# Mutating a nanobody against a Bacillaceae sigma factor

The target is a sigma factor from Bacillaceae, possibly a single domain of it: MDLDEAYRLYVNDLYRYLYSLSKSHFTAEDLVQESYYKAFLYMEDYEIKNIKTWLFKVAYHAFIDWQRRISGWCFMKRR

The starting binder is a nanobody (VHH): EVQLVESGGGLVQAGGSLRLSCAASGFTISSRYMYWYRQAPGKEREWVAAITSGGDTNYADSVKGRFTISRDNSKNTVYLQMNSLKPEDTAVYYCNVWLLDSSRWIEEYWGQGTQVTVSS

In silico complex, binder last:
Amino acid sequence: MDLDEAYRLYVNDLYRYLYSLSKSHFTAEDLVQESYYKAFLYMEDYEIKNIKTWLFKVAYHAFIDWQRRISGWCFMKRR
Amino acid sequence: EVQLVESGGGLVQAGGSLRLSCAASGFTISSRYMYWYRQAPGKEREWVAAITSGGDTNYADSVKGRFTISRDNSKNTVYLQMNSLKPEDTAVYYCNVWLLDSSRWIEEYWGQGTQVTVSS
Repeated sequence: MDLDEAYRLYVNDLYRYLYSLSKSHFTAEDLVQESYYKAFLYMEDYEIKNIKTWLFKVAYHAFIDWQRRISGWCFMKRR
Repeated sequence: EVQLVESGGGLVQAGGSLRLSCAASGFTISSRYMYWYRQAPGKEREWVAAITSGGDTNYADSVKGRFTISRDNSKNTVYLQMNSLKPEDTAVYYCNVWLLDSSRWIEEYWGQGTQVTVSS
């Protein structure tokens, strides 16, 4: 299964996941775009054995990066 | 209605240049990641280039240094400048975007494509 096939299968699951984290449809859509782009770049350089797990990891990291952008570097201390 | 319309393809000799356009309607490209793909006869569609909402760009290794993706937000249009064209660049070129629709469902959109033919 290549990245494009996997993304088509899971993109709406990724969107729903990112919405559950961000609580914003706009933010979730933006993070889905960022997640696809990042996953695409990483996949060009090597093989991924579990592409679904990989896609969700990329999406989570995109969310964390987004939180740091809106909260600054103090994100870890708010929890 | 979301539409993507590619243009600018044609017949060109090896070593030549072409500029492809992808005119978008029904959404604003300035907040979007946009992609170019191509499909040669008998082959699977392959990624060529990407541009992020922030203007960062990336390319497939086979076109790096020869092709440039760009956009003009005022014309709602993405471009692919193709230089030093080779016969293996012969393909139908498509632009692509993923958008959240009114039903809160992410959909993939493609243009109809534009043919590029590079003669030796």

The site is a helical surface of the target, with an aromatic and hydrophobic patch (Tyr36, Tyr37, Phe40, Leu41), a largely acidic stretch (Glu29, Asp30, Gln33, Glu34) and a mixed N-terminal face (Tyr7, Arg8, Val11, Asn12, Tyr15). Numbering is sequential along each chain and follows no antibody scheme.

All structures and effects on binding are computed, not measured. Each candidate is made from the best design so far, called the reference, and compared with it.

## Leu100Glu

What happens when a CDR3 leucine becomes glutamate?

Prediction: Leu100Glu is strongly deleterious. In the reference, binder Leu100 lies against target Tyr15 and Glu29 and makes a backbone hydrogen bond to Glu29. The candidate cannot be placed reliably on the target, plausibly because it trades hydrophobic packing for a negative charge beside another one.

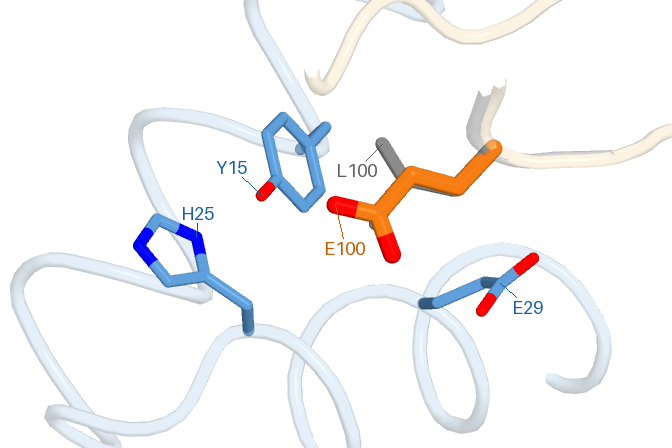
Leu100Glu, with the old side chain in gray, the new one in orange and target Tyr15, His25 and Glu29 in blue. In every panel, a dashed line is a polar contact in that particular model; the discussion ignores those that don't recur across predictions.

## Arg32Leu/Tyr33Arg

What if leucine enters CDR1 and the positive charge moves along by one position?

Prediction: Affinity decreases sharply with Arg32Leu/Tyr33Arg. Binder Arg32 forms a salt bridge with target Glu29, while binder Tyr33 rests on target Gln33, Glu34 and Tyr37. No dependable binding mode emerges once both are replaced, and either loss could be responsible.

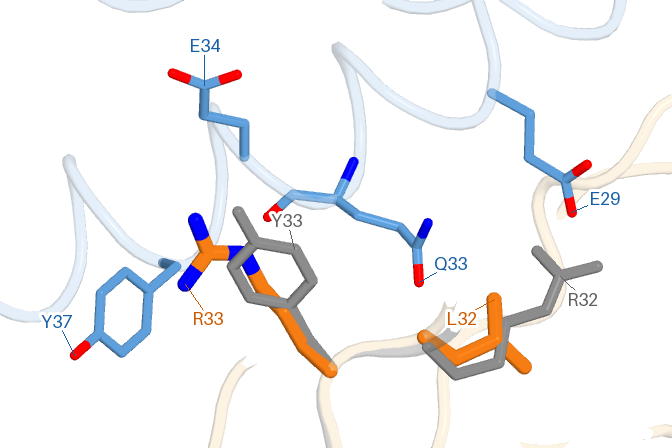
Arg32Leu/Tyr33Arg with target Glu29, Gln33, Glu34 and Tyr37.

## Ser31Asn/Tyr33Glu

How does CDR1 respond to an amide and an acid?

Prediction: Ser31Asn/Tyr33Glu is highly deleterious. Both original binder residues make backbone hydrogen bonds to target Gln33, and the candidate's contacts are uncertain. Replacing an aromatic ring with a carboxylate near target Glu34 may cause repulsion, though the asparagine could also contribute.

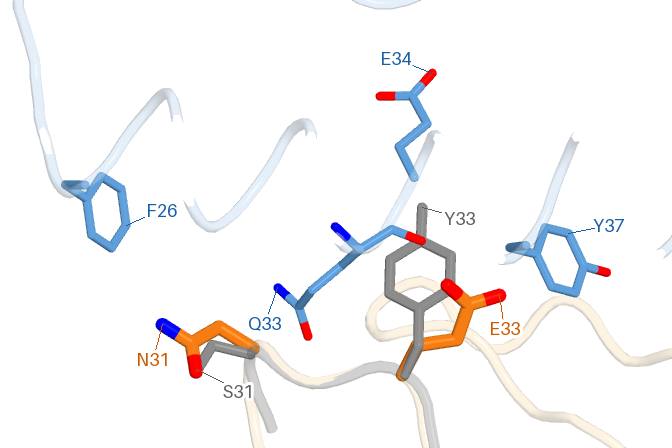
Ser31Asn/Tyr33Glu with target Phe26, Gln33, Glu34 and Tyr37.

## Leu99Phe/Ile106Pro

What do phenylalanine and proline do in CDR3?

Prediction: Leu99Phe/Ile106Pro lowers affinity. Binder Leu99 only grazes target Glu29, whereas binder Ile106 covers target Val11 and Tyr15 and makes a backbone hydrogen bond to Asn12. Proline restricts the backbone and lacks an amide hydrogen, which could disturb this arrangement. The candidate's placement is unresolved, however, and neither mutation is tested alone.

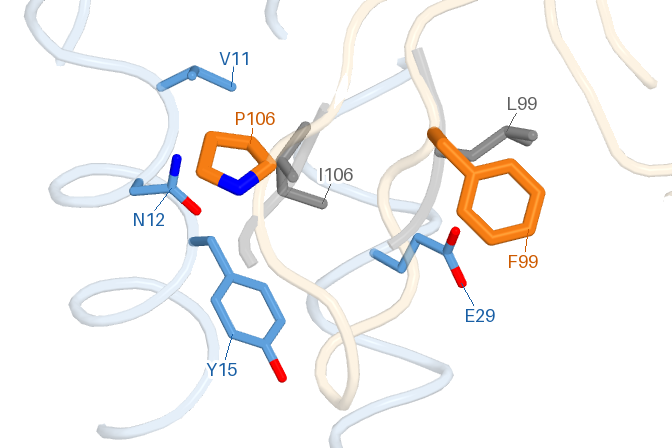
Leu99Phe/Ile106Pro with target Val11, Asn12, Tyr15 and Glu29.

## Thr52Asn/Asn58Gln

What follows from exchanging two polar CDR2 residues for other polar ones?

Prediction: Thr52Asn/Asn58Gln brings a large decrease in affinity. Binder Thr52 touches target Tyr37, and binder Asn58 touches target Leu41. The candidate yields no trustworthy complex, suggesting that side-chain shape or length matters at one or both positions along this patch.

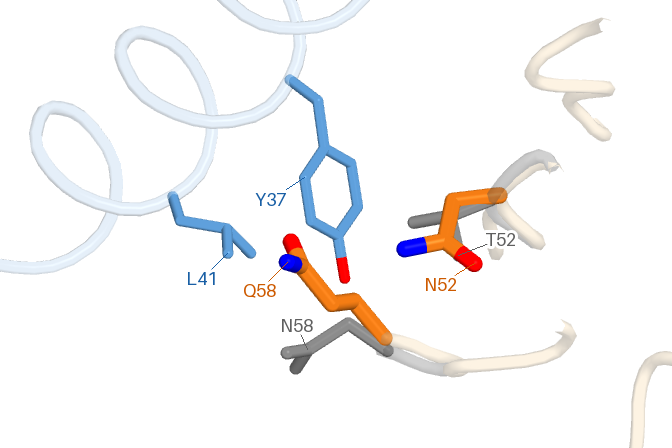
Thr52Asn/Asn58Gln with target Tyr37 and Leu41.

## Arg32Ala/Tyr35Phe

What if CDR1 has one less charge and one less hydroxyl?

Prediction: Arg32Ala/Tyr35Phe is deleterious. Alanine cannot reproduce the salt bridge from binder Arg32 to target Glu29, while phenylalanine retains the ring that binder Tyr35 sets against target Tyr36. The missing charge is a plausible cause, but the mutations are not separated and the new geometry is uncertain.

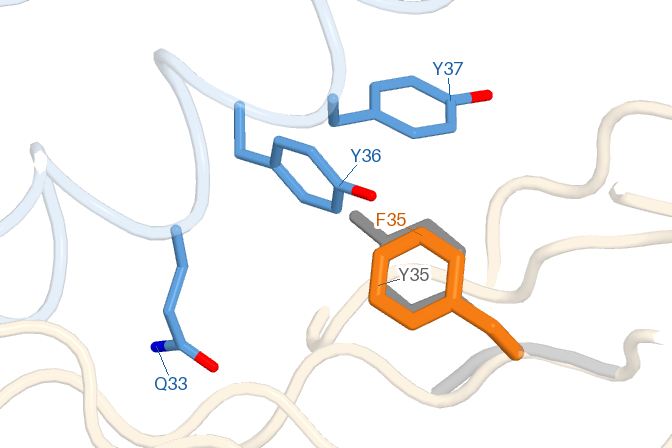
Tyr35Phe with target Gln33, Tyr36 and Tyr37.

## Arg32Lys

Does it matter which basic residue occupies binder position 32?

Prediction: Arg32Lys is beneficial. Lysine keeps the salt bridge to target Glu29, and binder Leu100 gains a contact with target His25. The smaller charged group may fit this acidic stretch more comfortably, although the contacts show little difference. Arg32Lys is carried forward in the new reference.

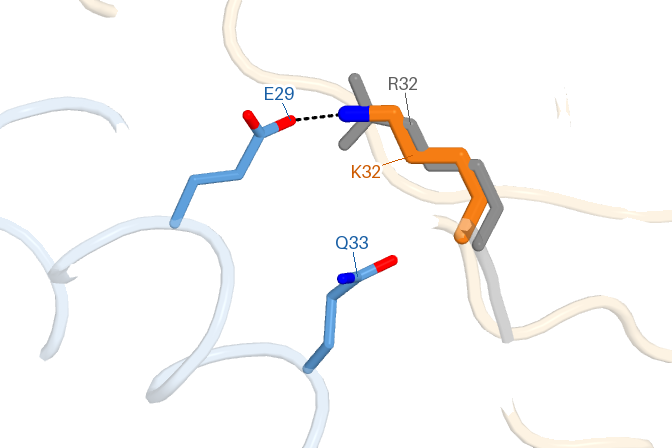
Arg32Lys with target Glu29 and Gln33.

## Arg104Gly

What is the effect of glycine in place of a CDR3 arginine?

Prediction: Affinity increases greatly with Arg104Gly. In the reference, binder Arg104 leans on target Tyr15 and His25, whereas glycine makes a backbone hydrogen bond to target Asn12.

The interface also shifts elsewhere. Binder Ser53 gains a hydrogen bond to target Asp30, and binder Trp98 and Ile106 reach target Asp4 and Tyr7, respectively. Binder Leu100 gives up its contact with target His25 and its backbone bond to Glu29, and binder Ile106 loses its backbone bond to target Asn12. Glycine's small size and backbone freedom may let the loop settle more favorably. This candidate becomes the reference.

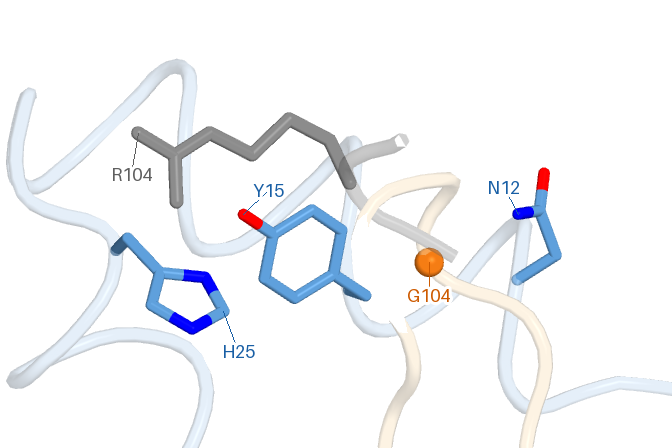
Arg104Gly with target Asn12, Tyr15 and His25.

## Tyr33Leu

How does an aliphatic side chain compare with an aromatic one at binder position 33?

Prediction: Tyr33Leu is strongly deleterious. The tyrosine spans target Gln33, Glu34 and Tyr37, and with leucine the binder finds no well-defined position. Hydrophobicity alone appears insufficient here, so the flat ring, its hydroxyl or both probably matter.

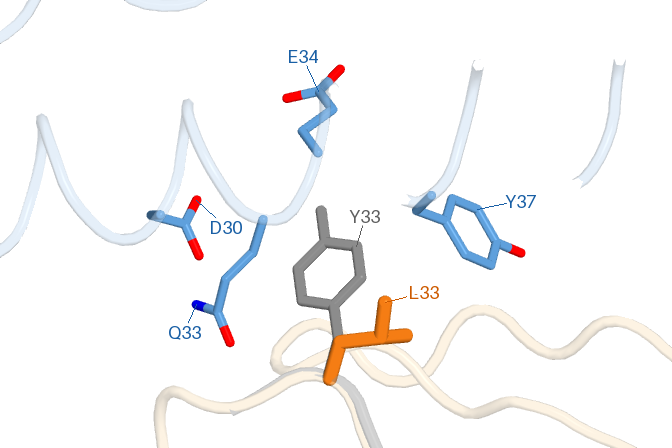
Tyr33Leu with target Asp30, Gln33, Glu34 and Tyr37.

## Asn58Ile/Gly104Ser

What comes of pairing isoleucine in CDR2 with serine in CDR3?

Prediction: Affinity decreases with Asn58Ile/Gly104Ser. Binder Ile58 contacts target Tyr37, Phe40 and Leu41 but lacks the asparagine's hydrogen bond to that tyrosine. Binder Ser104 touches target Tyr15 and loses glycine's backbone bond to Asn12.

The binder's own Tyr35 and Tyr37 gain contacts with target Phe40 and Asp4, respectively, while the recently acquired contacts of binder Ser53, Trp98 and Ile106 disappear. The added packing apparently fails to offset these losses, though neither mutation can be singled out.

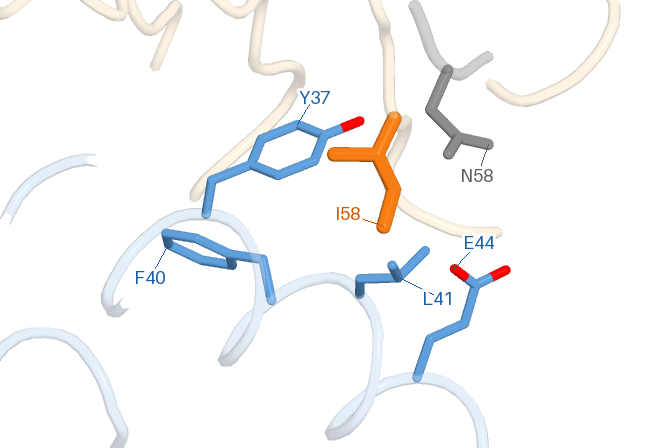
Asn58Ile with target Tyr37, Phe40, Leu41 and Glu44.

## Ser31Thr/Ile106Val

What if one side chain grows by a carbon and another shrinks by one?

Prediction: Ser31Thr/Ile106Val is beneficial. Like serine before it, binder Thr31 touches target Phe26 and makes a backbone hydrogen bond to Gln33. Binder Val106 keeps isoleucine's contacts with target Tyr7 and Val11 and adds Arg8. A closer fit at either position could explain the gain, and both mutations join the reference.

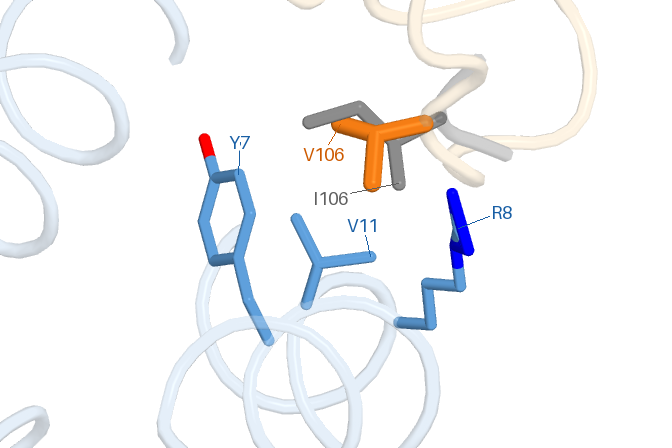
Ile106Val with target Tyr7, Arg8 and Val11.

## Leu100Pro

How does proline fare at binder position 100?

Prediction: Leu100Pro reduces affinity severely. The leucine sits against target Tyr15 and Glu29, and the proline candidate has no reliable modelled interface. Proline is nonpolar too, but it may fall short of those residues or bend CDR3 out of shape.

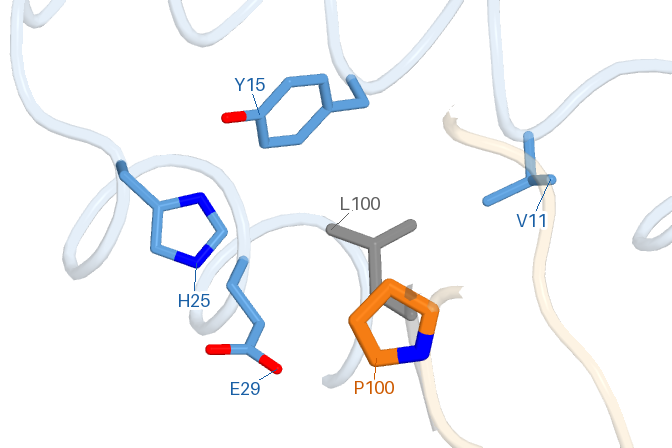
Leu100Pro with target Val11, Tyr15, His25 and Glu29.

## Glu107Val

What happens when valine replaces an acidic CDR3 residue?

Prediction: Glu107Val is highly deleterious. Neither side chain contacts the target consistently. Binder Leu100 regains its backbone bond to target Glu29, but binder Tyr35, Tyr37 and Trp47 lose contact with target Tyr37, Phe40 and Leu41, respectively. Local contacts do not explain the result, so an indirect effect on loop shape is one possibility.

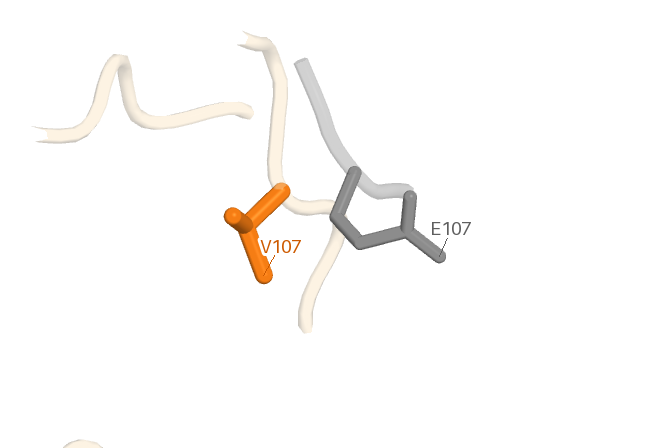
A close view of Glu107Val in the binder.

## Trp98Arg

What does arginine do in place of tryptophan at binder position 98?

Prediction: With Trp98Arg, affinity falls steeply. The tryptophan lies against target Asp4, Tyr7, Arg8 and Tyr36, and also hydrogen-bonds to Tyr36. Where arginine would sit is unclear. It probably cannot replace the broad indole surface, and its charge may be unwelcome near target Arg8.

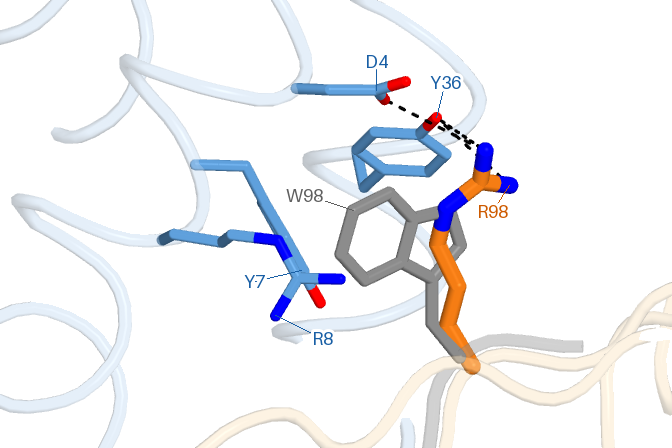
Trp98Arg with target Asp4, Tyr7, Arg8 and Tyr36.

## Trp105Tyr

Does the type of aromatic ring matter at binder position 105?

Prediction: Trp105Tyr is about neutral. Both residues rest against target Asn12, so the smaller ring seems sufficient for this contact. The reference keeps tryptophan.

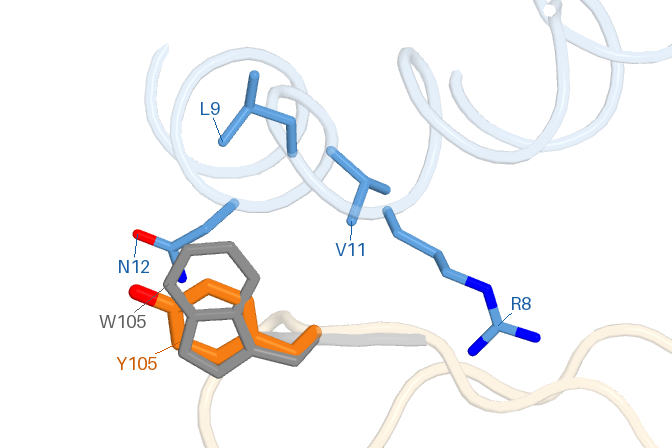
Trp105Tyr with target Arg8, Leu9, Val11 and Asn12.

## Ser103Gly

What if CDR3 carries two adjacent glycines?

Prediction: Ser103Gly leaves affinity essentially unchanged. Either binder residue makes a backbone hydrogen bond to target Asn12, which may be why the serine side chain is dispensable. The mutation is not carried forward.

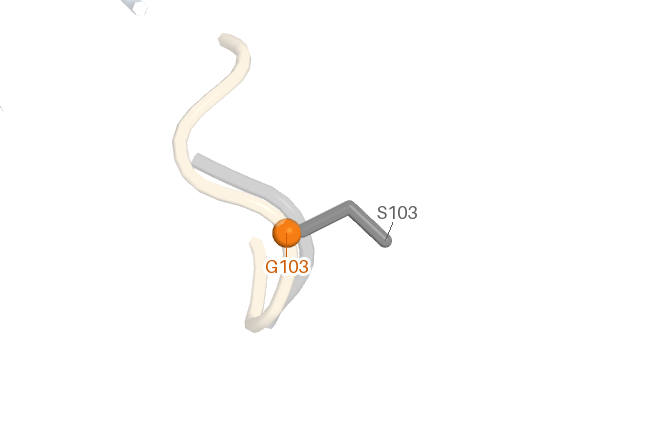
A close view of Ser103Gly in the binder.

## Thr31Ser/Tyr33Asn

What results from restoring serine at binder position 31 and placing asparagine at 33?

Prediction: Thr31Ser/Tyr33Asn is strongly deleterious. In the reference, binder Thr31 and Tyr33 together cover target Phe26, Gln33, Glu34 and Tyr37, but the candidate has no convincing placement. Earlier references accommodate serine, so losing the tyrosine is the likelier cause, although this pair does not isolate it.

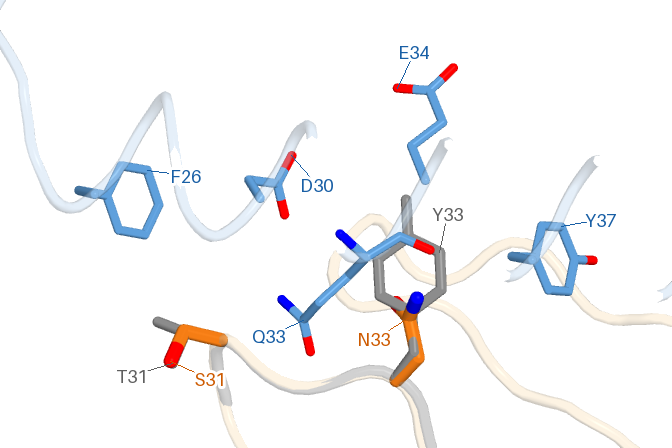
Thr31Ser/Tyr33Asn with target Phe26, Asp30, Gln33, Glu34 and Tyr37.

## Ser31Thr/Arg32Lys/Arg104Gly/Ile106Val

The best design carries these four mutations and is predicted to bind far better than the starting nanobody, with a confidently modelled interface.

Its sequence is: EVQLVESGGGLVQAGGSLRLSCAASGFTISTKYMYWYRQAPGKEREWVAAITSGGDTNYADSVKGRFTISRDNSKNTVYLQMNSLKPEDTAVYYCNVWLLDSSGWVEEYWGQGTQVTVSS

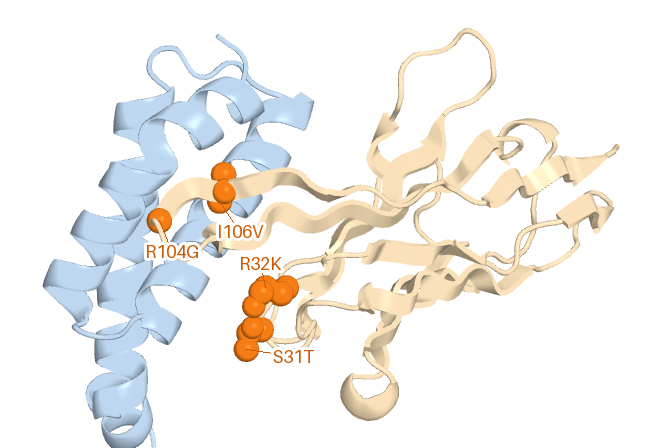
The whole final complex, with the target in pale blue, the binder in pale orange and the mutated side chains as orange spheres.

## What this target wants from a binder

The predictions favor large packing residues at three binder positions: Tyr33 against target Gln33, Glu34 and Tyr37, Trp98 against target Tyr7, Arg8 and Tyr36, and Leu100 against target Tyr15 and Glu29. They also favor a positive charge at binder position 32 to pair with target Glu29, with lysine ahead of arginine. Binder Tyr35, Tyr37 and Trp47 cover the target's aromatic patch, alongside the compact polar Thr52 and Asn58 of CDR2.

Near target Asn12, the preferred binder has glycine at 104, which contacts the target through its backbone. Binder position 103 accepts serine or glycine, and 105 accepts tryptophan or tyrosine. The small branched residues Thr31 and Val106 are favored as a pair.

The predictions argue against removing the ring at binder position 33, placing arginine at 98, or putting glutamate or proline at 100. They also disfavor valine in place of binder Glu107, a reminder that a residue can matter without steadily touching the target.